User: The target is UPF0102 protein OSCT_0607 from Chloroflexota: MPSPRRSLGDFGEAAAHAYLLRQGYRILARNWRCSRGELDLVAQDGDQIVFVEVRTRRSSGPISPEESITPTKRQRLLRLAMIYLDQSDLPSTSACRIDLIAVEVDRQGRVARLDHLISAVEEE

The starting binder is a nanobody: QLQLVESGGGLVQAGGSMRLSCAASGTISKSPVGWHRQAPGKQRELVAKIFEDVTIYDDSVKGRFTISRDNTKNTVYLQMNSLKVEDTAVYYCAANLNILRPLPYWGQGTQVTVSS

This is the structural model for those sequences.
């Protein structure tokens, strides 16, 4: 029997990963976890560390492709970024940013759209 | 310009306790704040860090040191218990006003000397 259906999120993360590699990013971590949560992707763009949140949905209905990250999710991502940097061997003064990659999947299981929103999450 | 002033250091007997304070001239309630230390001949190392409800400790001080903050006083504390001679160092407070684009501000440091 085939295994349980791979989650839509797993597919979207793989698509985002492949996209970042094609764009010349170095991938530092994938599905990184700690006691406070998880980060979808951590990448490096030159000297800048990039935390990437991946959102995946099916192409259906009148749902806007744009999704803002809620204040609660923003704070969680900031906390996780701090923990990642503290546990890594990266300089504590490393500049970083938080990006969003939105992936739309069509009925055939293919990527219909991929939007990379650079610095989608800002600190005040 | 943000200023950080450490206090509370001094001489203490091994096994004793001491509390350090870091007073800020401006609001640090939403900033990561850490205590670092530098022993003679060694590099400065992180001891403890606090950001919102997250605390991080170096393995050498876990269970003995506690970092806390009082946002109404713009002050961060380091409670040091069960002190060891190896804890002897200059202790520095540091604040980053921005996690994504870190701009660290450092205090002048306070000496902690643990005698046997």
């Amino acid at each position: 029997m085939p295994s349980p259906r791979r989650s839509l999120g797993d597919f979207g993360e793989a698509a985002a990963h492949a996209y970042l590699l094609r764009q010349g990013y170095r991938i530092l971590a994938r599905n990184w976890r700690c006691s406070r949560g998880e980060l979808d992707l951590v990448a490096q763009d030159g000297d800048q560390i990039v935390f990437v949140e991946v959102r995946t949905r099916r192409s259906s209905g009148p749902i806007s492709p744009e999704e803002s990250i809620t204040p609660t999710k923003r704070q969680r991502l900031l906390r996780l970024a701090m923990i990642y940097l503290d546990q890594s061997d990266l300089p504590s003064t490393s500049a970083c940013r938080i990006d969003l990659i939105a992936v739309e999947v069509d009925r055939q299981g293919r990527v219909a759209r991929l939007d990379h929103l650079i610095s989608a999450v800002e600190e005040e | 310009q943000l200023q950080l002033v450490e206090s509370g250091g001094g001489l203490v007997q091994a096994g004793g306790s001491m509390r350090l304070s870091c007073a800020a001239s401006g609001t640090i309630s939403k900033s990561p704040v850490g205590w670092h230390r530098q022993a003679p001949g060694k590099q400065r190392e992180l001891v403890a860090k606090i950001f919102e409800d997250v605390t991080i400790y170096d393995d050498s001080v876990k269970g003995r040191f506690t970092i806390s903050r009082d946002n109404t006083k713009n002050t961060v504390y380091l409670q040091m218990n069960s002190l060891k001679v190896e804890d002897t160092a200059v202790y520095y407070c540091a604040a980053n006003l921005n996690i994504l684009r870190p701009l660290p501000y450092w205090g002048q440091g306070t000496q902690v000397t643990v005698s046997s």

Where do they meet?

Reply: All structures here are generated by models, and binding effects are computed from them, not measured. Numbering runs sequentially along each chain, without an antibody scheme.

The site centres on a target helix bearing hydrophobic Leu78, Met82 and Ile83 among polar Gln75, Arg79 and Asp86. The binder's CDR1 (around position 32) touches this helix, while CDR2 (around 49–56) lies along it and reaches target Arg36. CDR3 (around 96–104) extends to the target's Ser92–Ala95 loop, Cys96–Ile98 strand and Glu123.

User: What happens on changing the binder's Ile99 to Tyr and Pro102 to Ser?

Reply: Predicted binding is greatly reduced. Ile99 originally rests against target Leu78 and Met82, and Pro102 against target Thr93 and Ser94. Tyrosine may be too bulky, but no reliable pose emerges to show this.

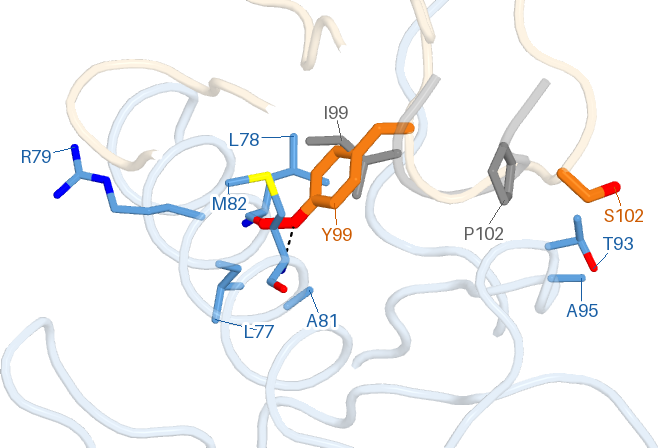
Ile99 to Tyr and Pro102 to Ser near target Met82 and Thr93, with old side chains gray, new ones orange and target residues blue. These views use one predicted model apiece and draw its polar contacts as dashes; the description keeps to bonds found in a majority of the models.

User: And Val54 to Gln with Ile99 to Val?

Reply: The calculation disfavors them. The binder's placement becomes uncertain, though polar glutamine plausibly suits Val54's spot against target Arg79, Met82 and Ile83 less well.

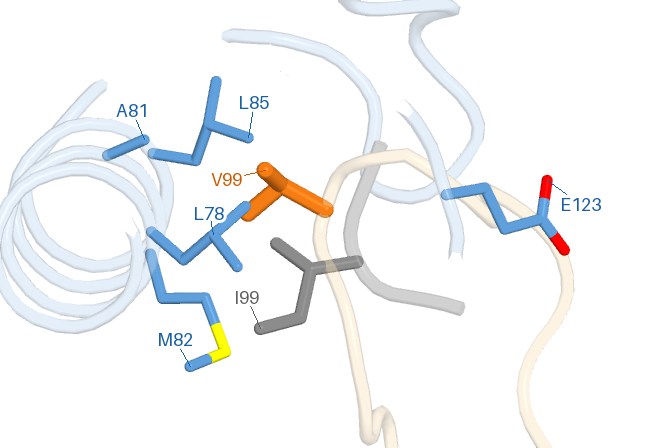
Ile99 to Val near target Leu78 and Met82.

User: What about Glu52 to Asp, Thr55 to Pro, Leu97 to Pro and Arg101 to Ser?

Reply: Predicted binding drops sharply, leaving no trustworthy pose. Of the original residues, only Glu52 makes substantial contact, with target Gln75 and Arg79. The prolines might also distort the binder's backbone.

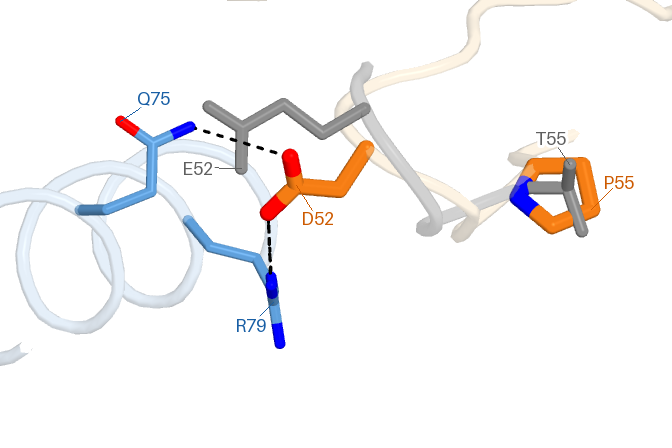
Glu52 to Asp and Thr55 to Pro, with target Gln75 and Arg79.

User: Asp53 to Trp and Leu100 to Tyr?

Reply: This design is strongly disfavored by the calculation. Its geometry is unresolved, but tryptophan cannot keep Asp53's salt bridge to target Arg36, and tyrosine may disturb Leu100's fit against the target strand.

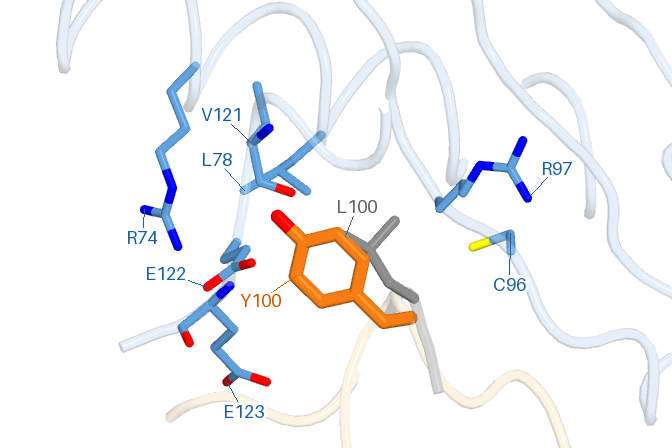
Leu100 to Tyr near target Leu78, Cys96 and Glu123.

User: Asp53 to Tyr with Pro102 to Val?

Reply: Predicted binding is much reduced, with no dependable pose. The charge facing target Arg36 is again removed, a possible cause that cannot be separated from losing the rigid proline.

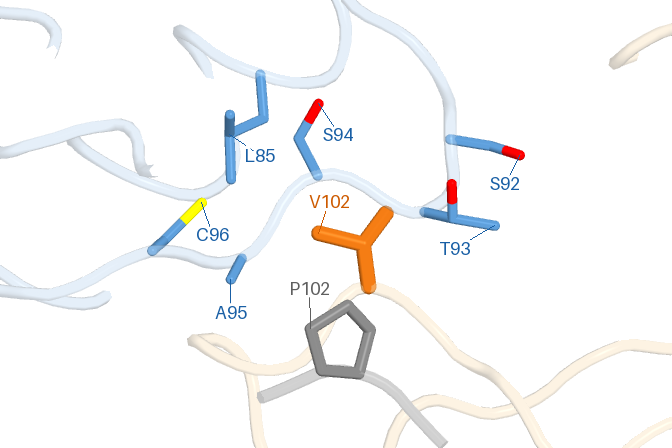
Pro102 to Val near target Thr93 and Ser94.

User: How do Ser31 to Ala, Phe51 to Tyr, Asn98 to Arg and Ile99 to Val fare?

Reply: Predicted binding is essentially unchanged, so the start remains the baseline. Tyr51 gains contact with target Leu78 as Val99 loses it, and Arg98 lacks asparagine's hydrogen bond to target Glu123. These changes may offset each other.

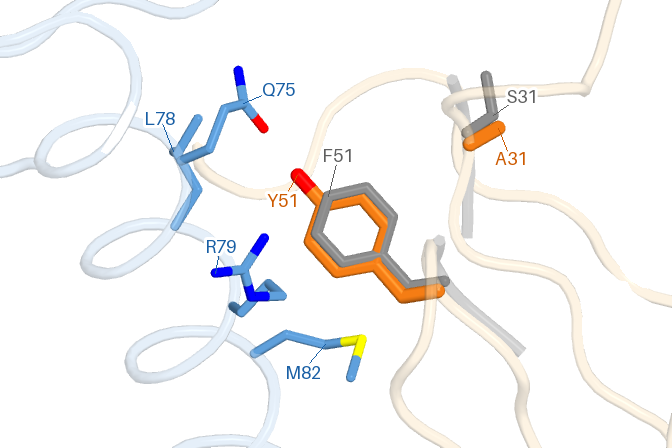
Phe51 to Tyr and Ser31 to Ala, with target Leu78 and Met82.

User: Asn96 to Lys and Ile99 to Val?

Reply: Predicted binding is greatly improved, and both edits enter the baseline. Where Asn96 had no steady contact, Lys96 lies against target Met82 and hydrogen-bonds to the target backbone at Ser92. Val99 trades target Leu78 and Glu123 for Ala81 and Cys96. The pose shifts, bringing binder Phe51 onto target Ile83 and Asp86. Earlier designs containing Val99 bring no gain, which suggests that the lysine or the pairing matters.

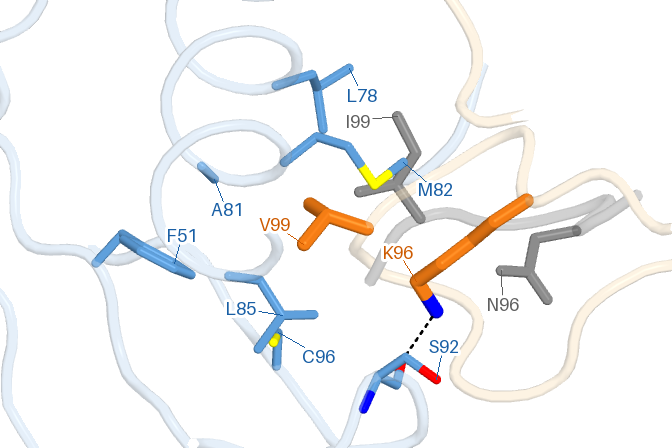
Asn96 to Lys and Ile99 to Val near target Ala81, Met82 and Ser92.

User: From there, Ser31 to Ala and Glu52 to Asp?

Reply: The calculation strongly disfavors this pair. The shorter Asp52 keeps the salt bridges to target Arg36 and Arg79 but no longer reaches Ile83, while Ala31 makes no steady contact. That hardly explains so large a drop.

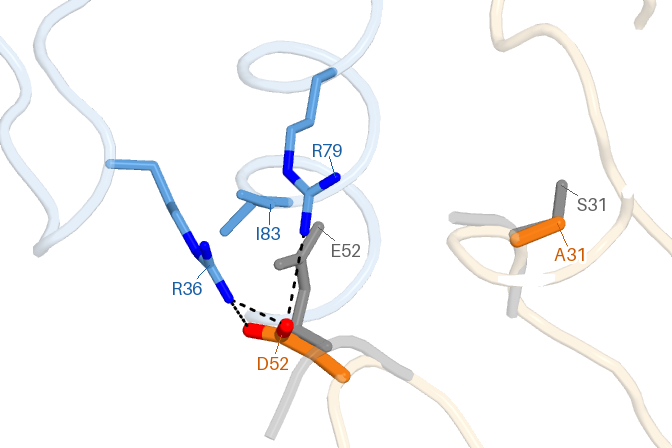
Glu52 to Asp and Ser31 to Ala, with target Arg36, Arg79 and Ile83.

User: Pro32 to Val and Phe51 to Leu?

Reply: Predicted binding falls steeply. Val32 preserves the contact with target Met82, but Leu51 exchanges target Ile83 and Asp86 for Arg79. An aromatic ring probably covers this helix better.

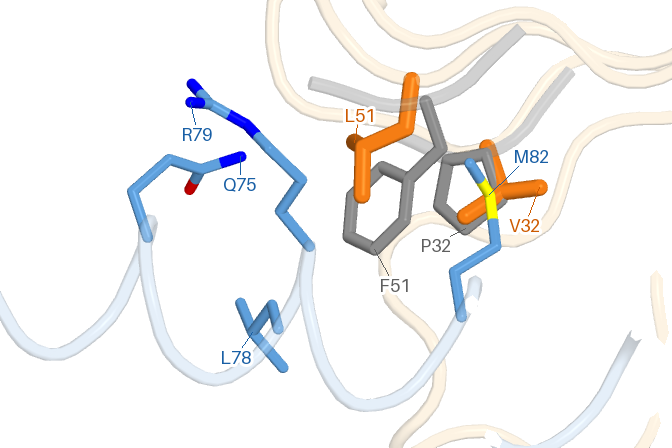
Phe51 to Leu and Pro32 to Val near target Arg79 and Met82, with the old binder laid onto the new pose.

User: Asn98 to Gly and Pro104 to Val?

Reply: The calculation favors these, and both are carried forward. Each position only grazes the target, before and after, so added CDR3 flexibility may be responsible. The pose shifts: binder Phe51 moves from target Ile83 and Asp86 to Leu78 and Arg79, and binder Lys49 meets target Met82.

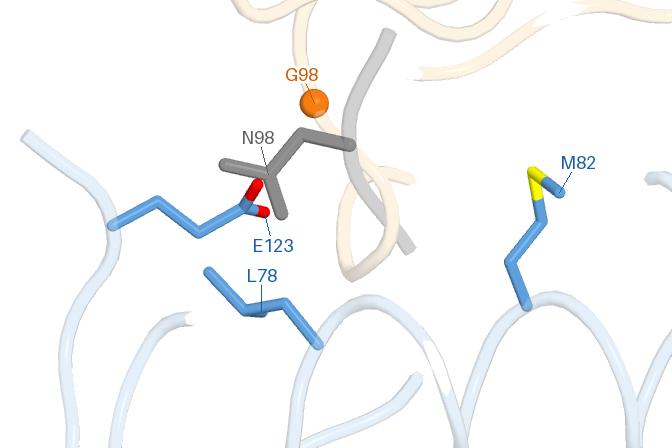
Asn98 to Gly near target Leu78, Met82 and Glu123.

User: What do Pro32 to Val and Glu52 to Asp do on this baseline?

Reply: They leave predicted binding about the same and are not kept. Asp52 retains glutamate's hydrogen bond to target Gln75 and salt bridge to Arg79, while Val32, like proline, only brushes target Met82.

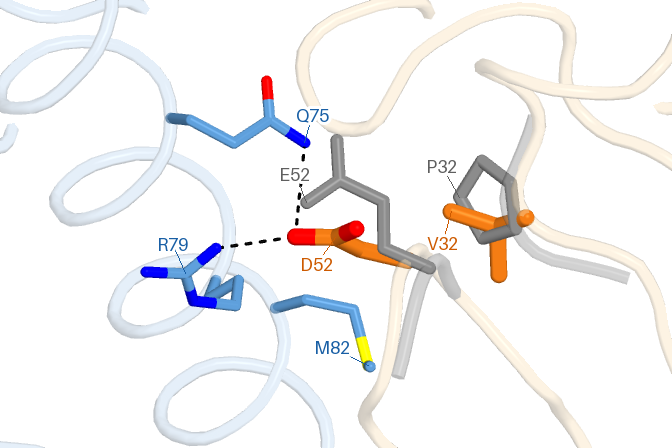
Glu52 to Asp and Pro32 to Val near target Gln75, Arg79 and Met82.

User: And Glu52 to Asp with Leu97 to Pro?

Reply: Predicted binding is again effectively unchanged, and the baseline stands. Binder position 97 stays off the interface, and in this pose either acid seems to suit target Gln75 and Arg79.

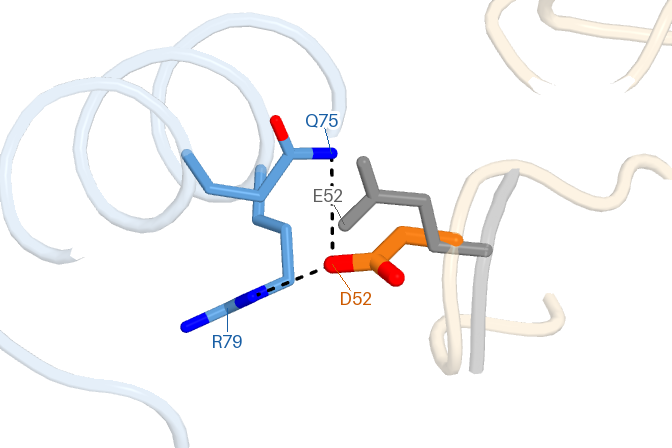
Glu52 to Asp beside target Gln75 and Arg79.

User: Ser31 to Ala, Pro32 to Val, Glu52 to Asp and Pro102 to Gln?

Reply: Predicted binding is improved, and all four join the baseline. Whereas Pro102 rests on target Ala95, Gln102 spreads along Thr93, Ser94 and Ala95, hydrogen-bonding to Thr93's backbone as proline cannot. Val32 now settles against target Met82. Since Val32 with Asp52 is neutral, adding Ala31 and Gln102 makes the difference, and the contacts suggest the glutamine.

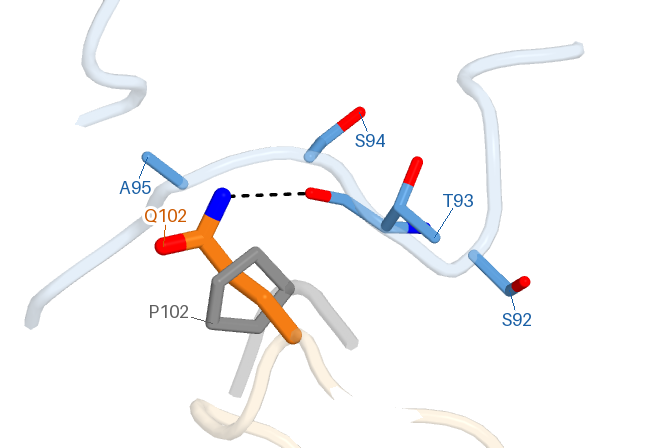
Pro102 to Gln beside target Thr93, Ser94 and Ala95.

User: Asp52 to Ser and Val104 to Thr?

Reply: Predicted binding is reduced. Ser52 hydrogen-bonds to target Arg79 but forfeits the salt bridge and the bond to Gln75. Thr104 gives up only a faint touch on the target loop, so the missing charge is the likelier cause.

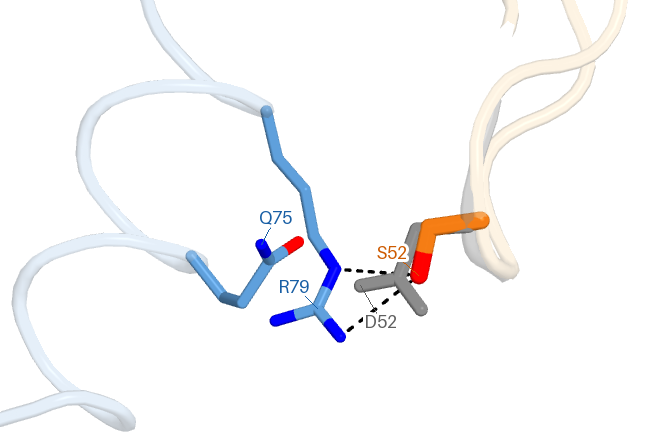
Asp52 to Ser beside target Gln75 and Arg79.

User: Thr55 to Glu, Val99 to Ile, Gln102 to Pro and Val104 to Leu?

Reply: The combination is disfavored by the calculation. Pro102 loses the hydrogen bond to target Thr93, and Ile99 loses contact with target Ala81. Leu104's closer contact with target Thr93 apparently fails to compensate.

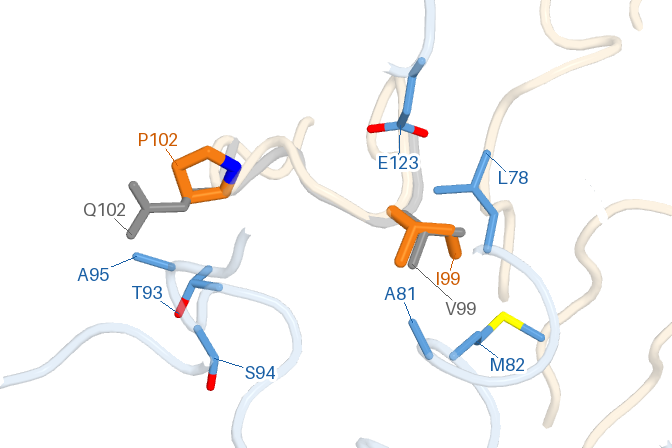
Val99 to Ile and Gln102 to Pro near target Ala81 and Thr93.

User: Leu100 to Tyr and Arg101 to Lys?

Reply: These reduce predicted binding. Tyr100 keeps leucine's contacts and adds a hydrogen bond to target Val121's backbone, while Lys101 remains peripheral. However, binder Val99 leaves target Ala81 and binder Gln102 leaves target Ser94, so the ring may displace its neighbours.

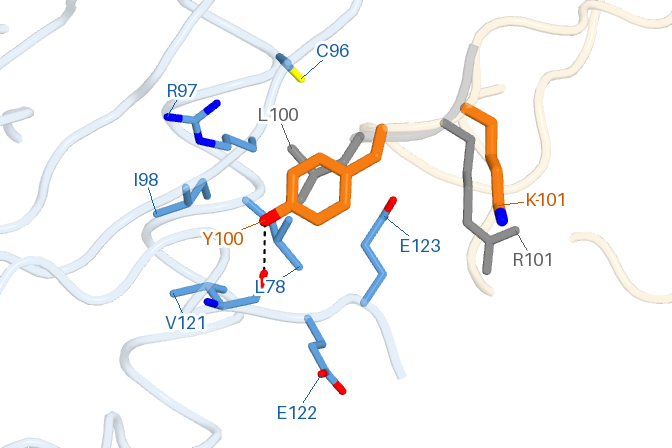
Leu100 to Tyr and Arg101 to Lys near target Cys96, Val121 and Glu123.

User: Phe51 to Leu and Val104 to Tyr?

Reply: Predicted binding is sharply reduced. Leu51 misses target Leu78, which the ring reaches. Tyr104 scarcely meets the target, and binder Lys96 and Gln102 lose their bonds to target Ser92 and Thr93, though Gln102 finds target Ser94. Either edit could be responsible.

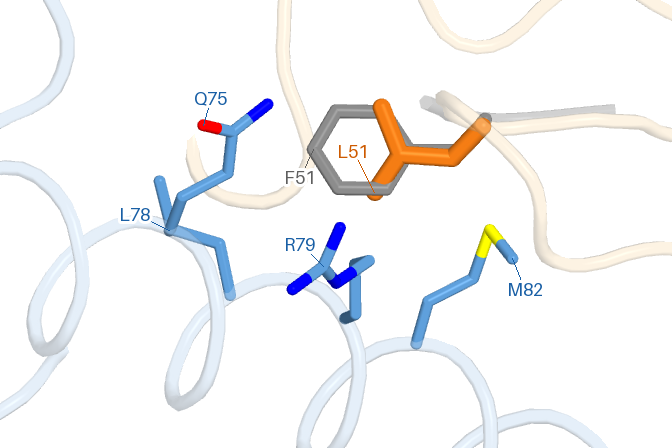
Phe51 to Leu near target Leu78, Arg79 and Met82.

User: Gly98 to Arg and Val99 to Met?

Reply: The calculation disfavors this design. Arg98 leans on target Glu123 and Met99 keeps valine's partners, so the contacts explain little, although binder Gln102 slips off target Ser94.

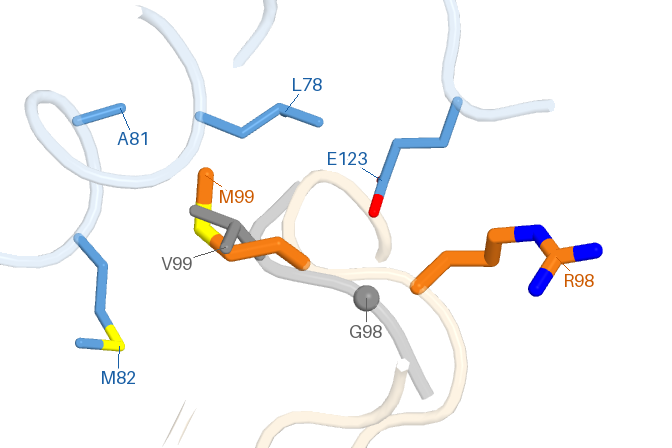
Gly98 to Arg and Val99 to Met near target Ala81, Met82 and Glu123.

User: Val32 to Leu and Val54 to Tyr?

Reply: A large reduction in binding is predicted. Both larger residues keep their partners, and Tyr54 adds target Arg36. Yet binder Asp52 fits less closely against target Arg79 and binder Val99 leaves target Leu78, suggesting crowding.

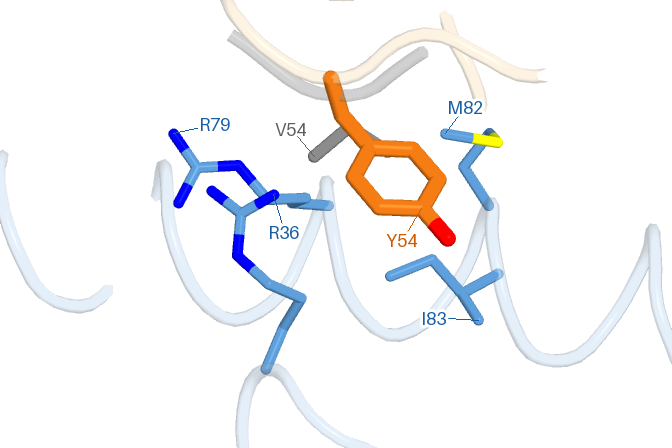
Val54 to Tyr near target Arg36, Arg79, Met82 and Ile83.

User: Which design is best overall?

Reply: The one combining Ser31 to Ala, Pro32 to Val, Glu52 to Asp, Asn96 to Lys, Asn98 to Gly, Ile99 to Val, Pro102 to Gln and Pro104 to Val. Its interface is confidently modelled, with predicted binding greatly improved over the start: QLQLVESGGGLVQAGGSMRLSCAASGTISKAVVGWHRQAPGKQRELVAKIFDDVTIYDDSVKGRFTISRDNTKNTVYLQMNSLKVEDTAVYYCAAKLGVLRQLVYWGQGTQVTVSS

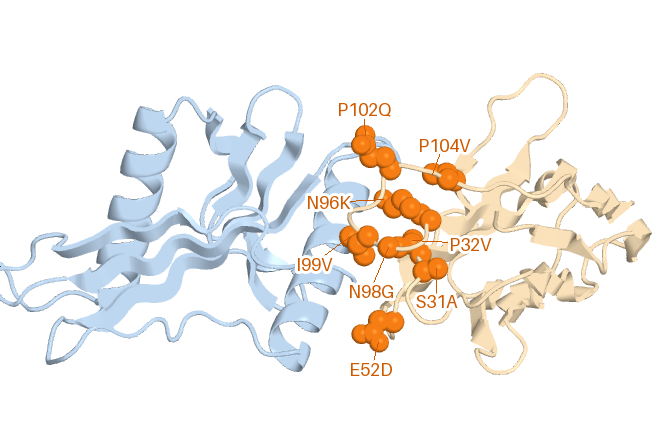
The final complex, with the target pale blue, the binder pale orange and changed side chains as orange spheres.

User: What does this target want from a binder?

Reply: The predictions favor hydrophobic cover for the target helix around Met82: an aromatic ring at binder position 51 and compact valines at 54 and 99, with Leu100 against the neighbouring strand. Around that, they favor complementary charges, with acids at binder 52 and 53 facing target Arg79 and Arg36, and binder Lys49 facing target Asp86. In CDR3, they favor long hydrogen-bond donors, Lys96 and Gln102, reaching the target backbone at Ser92 and Thr93, perhaps helped by a flexible Gly98.

They disfavor designs that remove those acids, put leucine at 51, or enlarge 54, 99 or 100, even when the bulk adds contacts. Because the edits come in groups, each single-position preference remains an inference.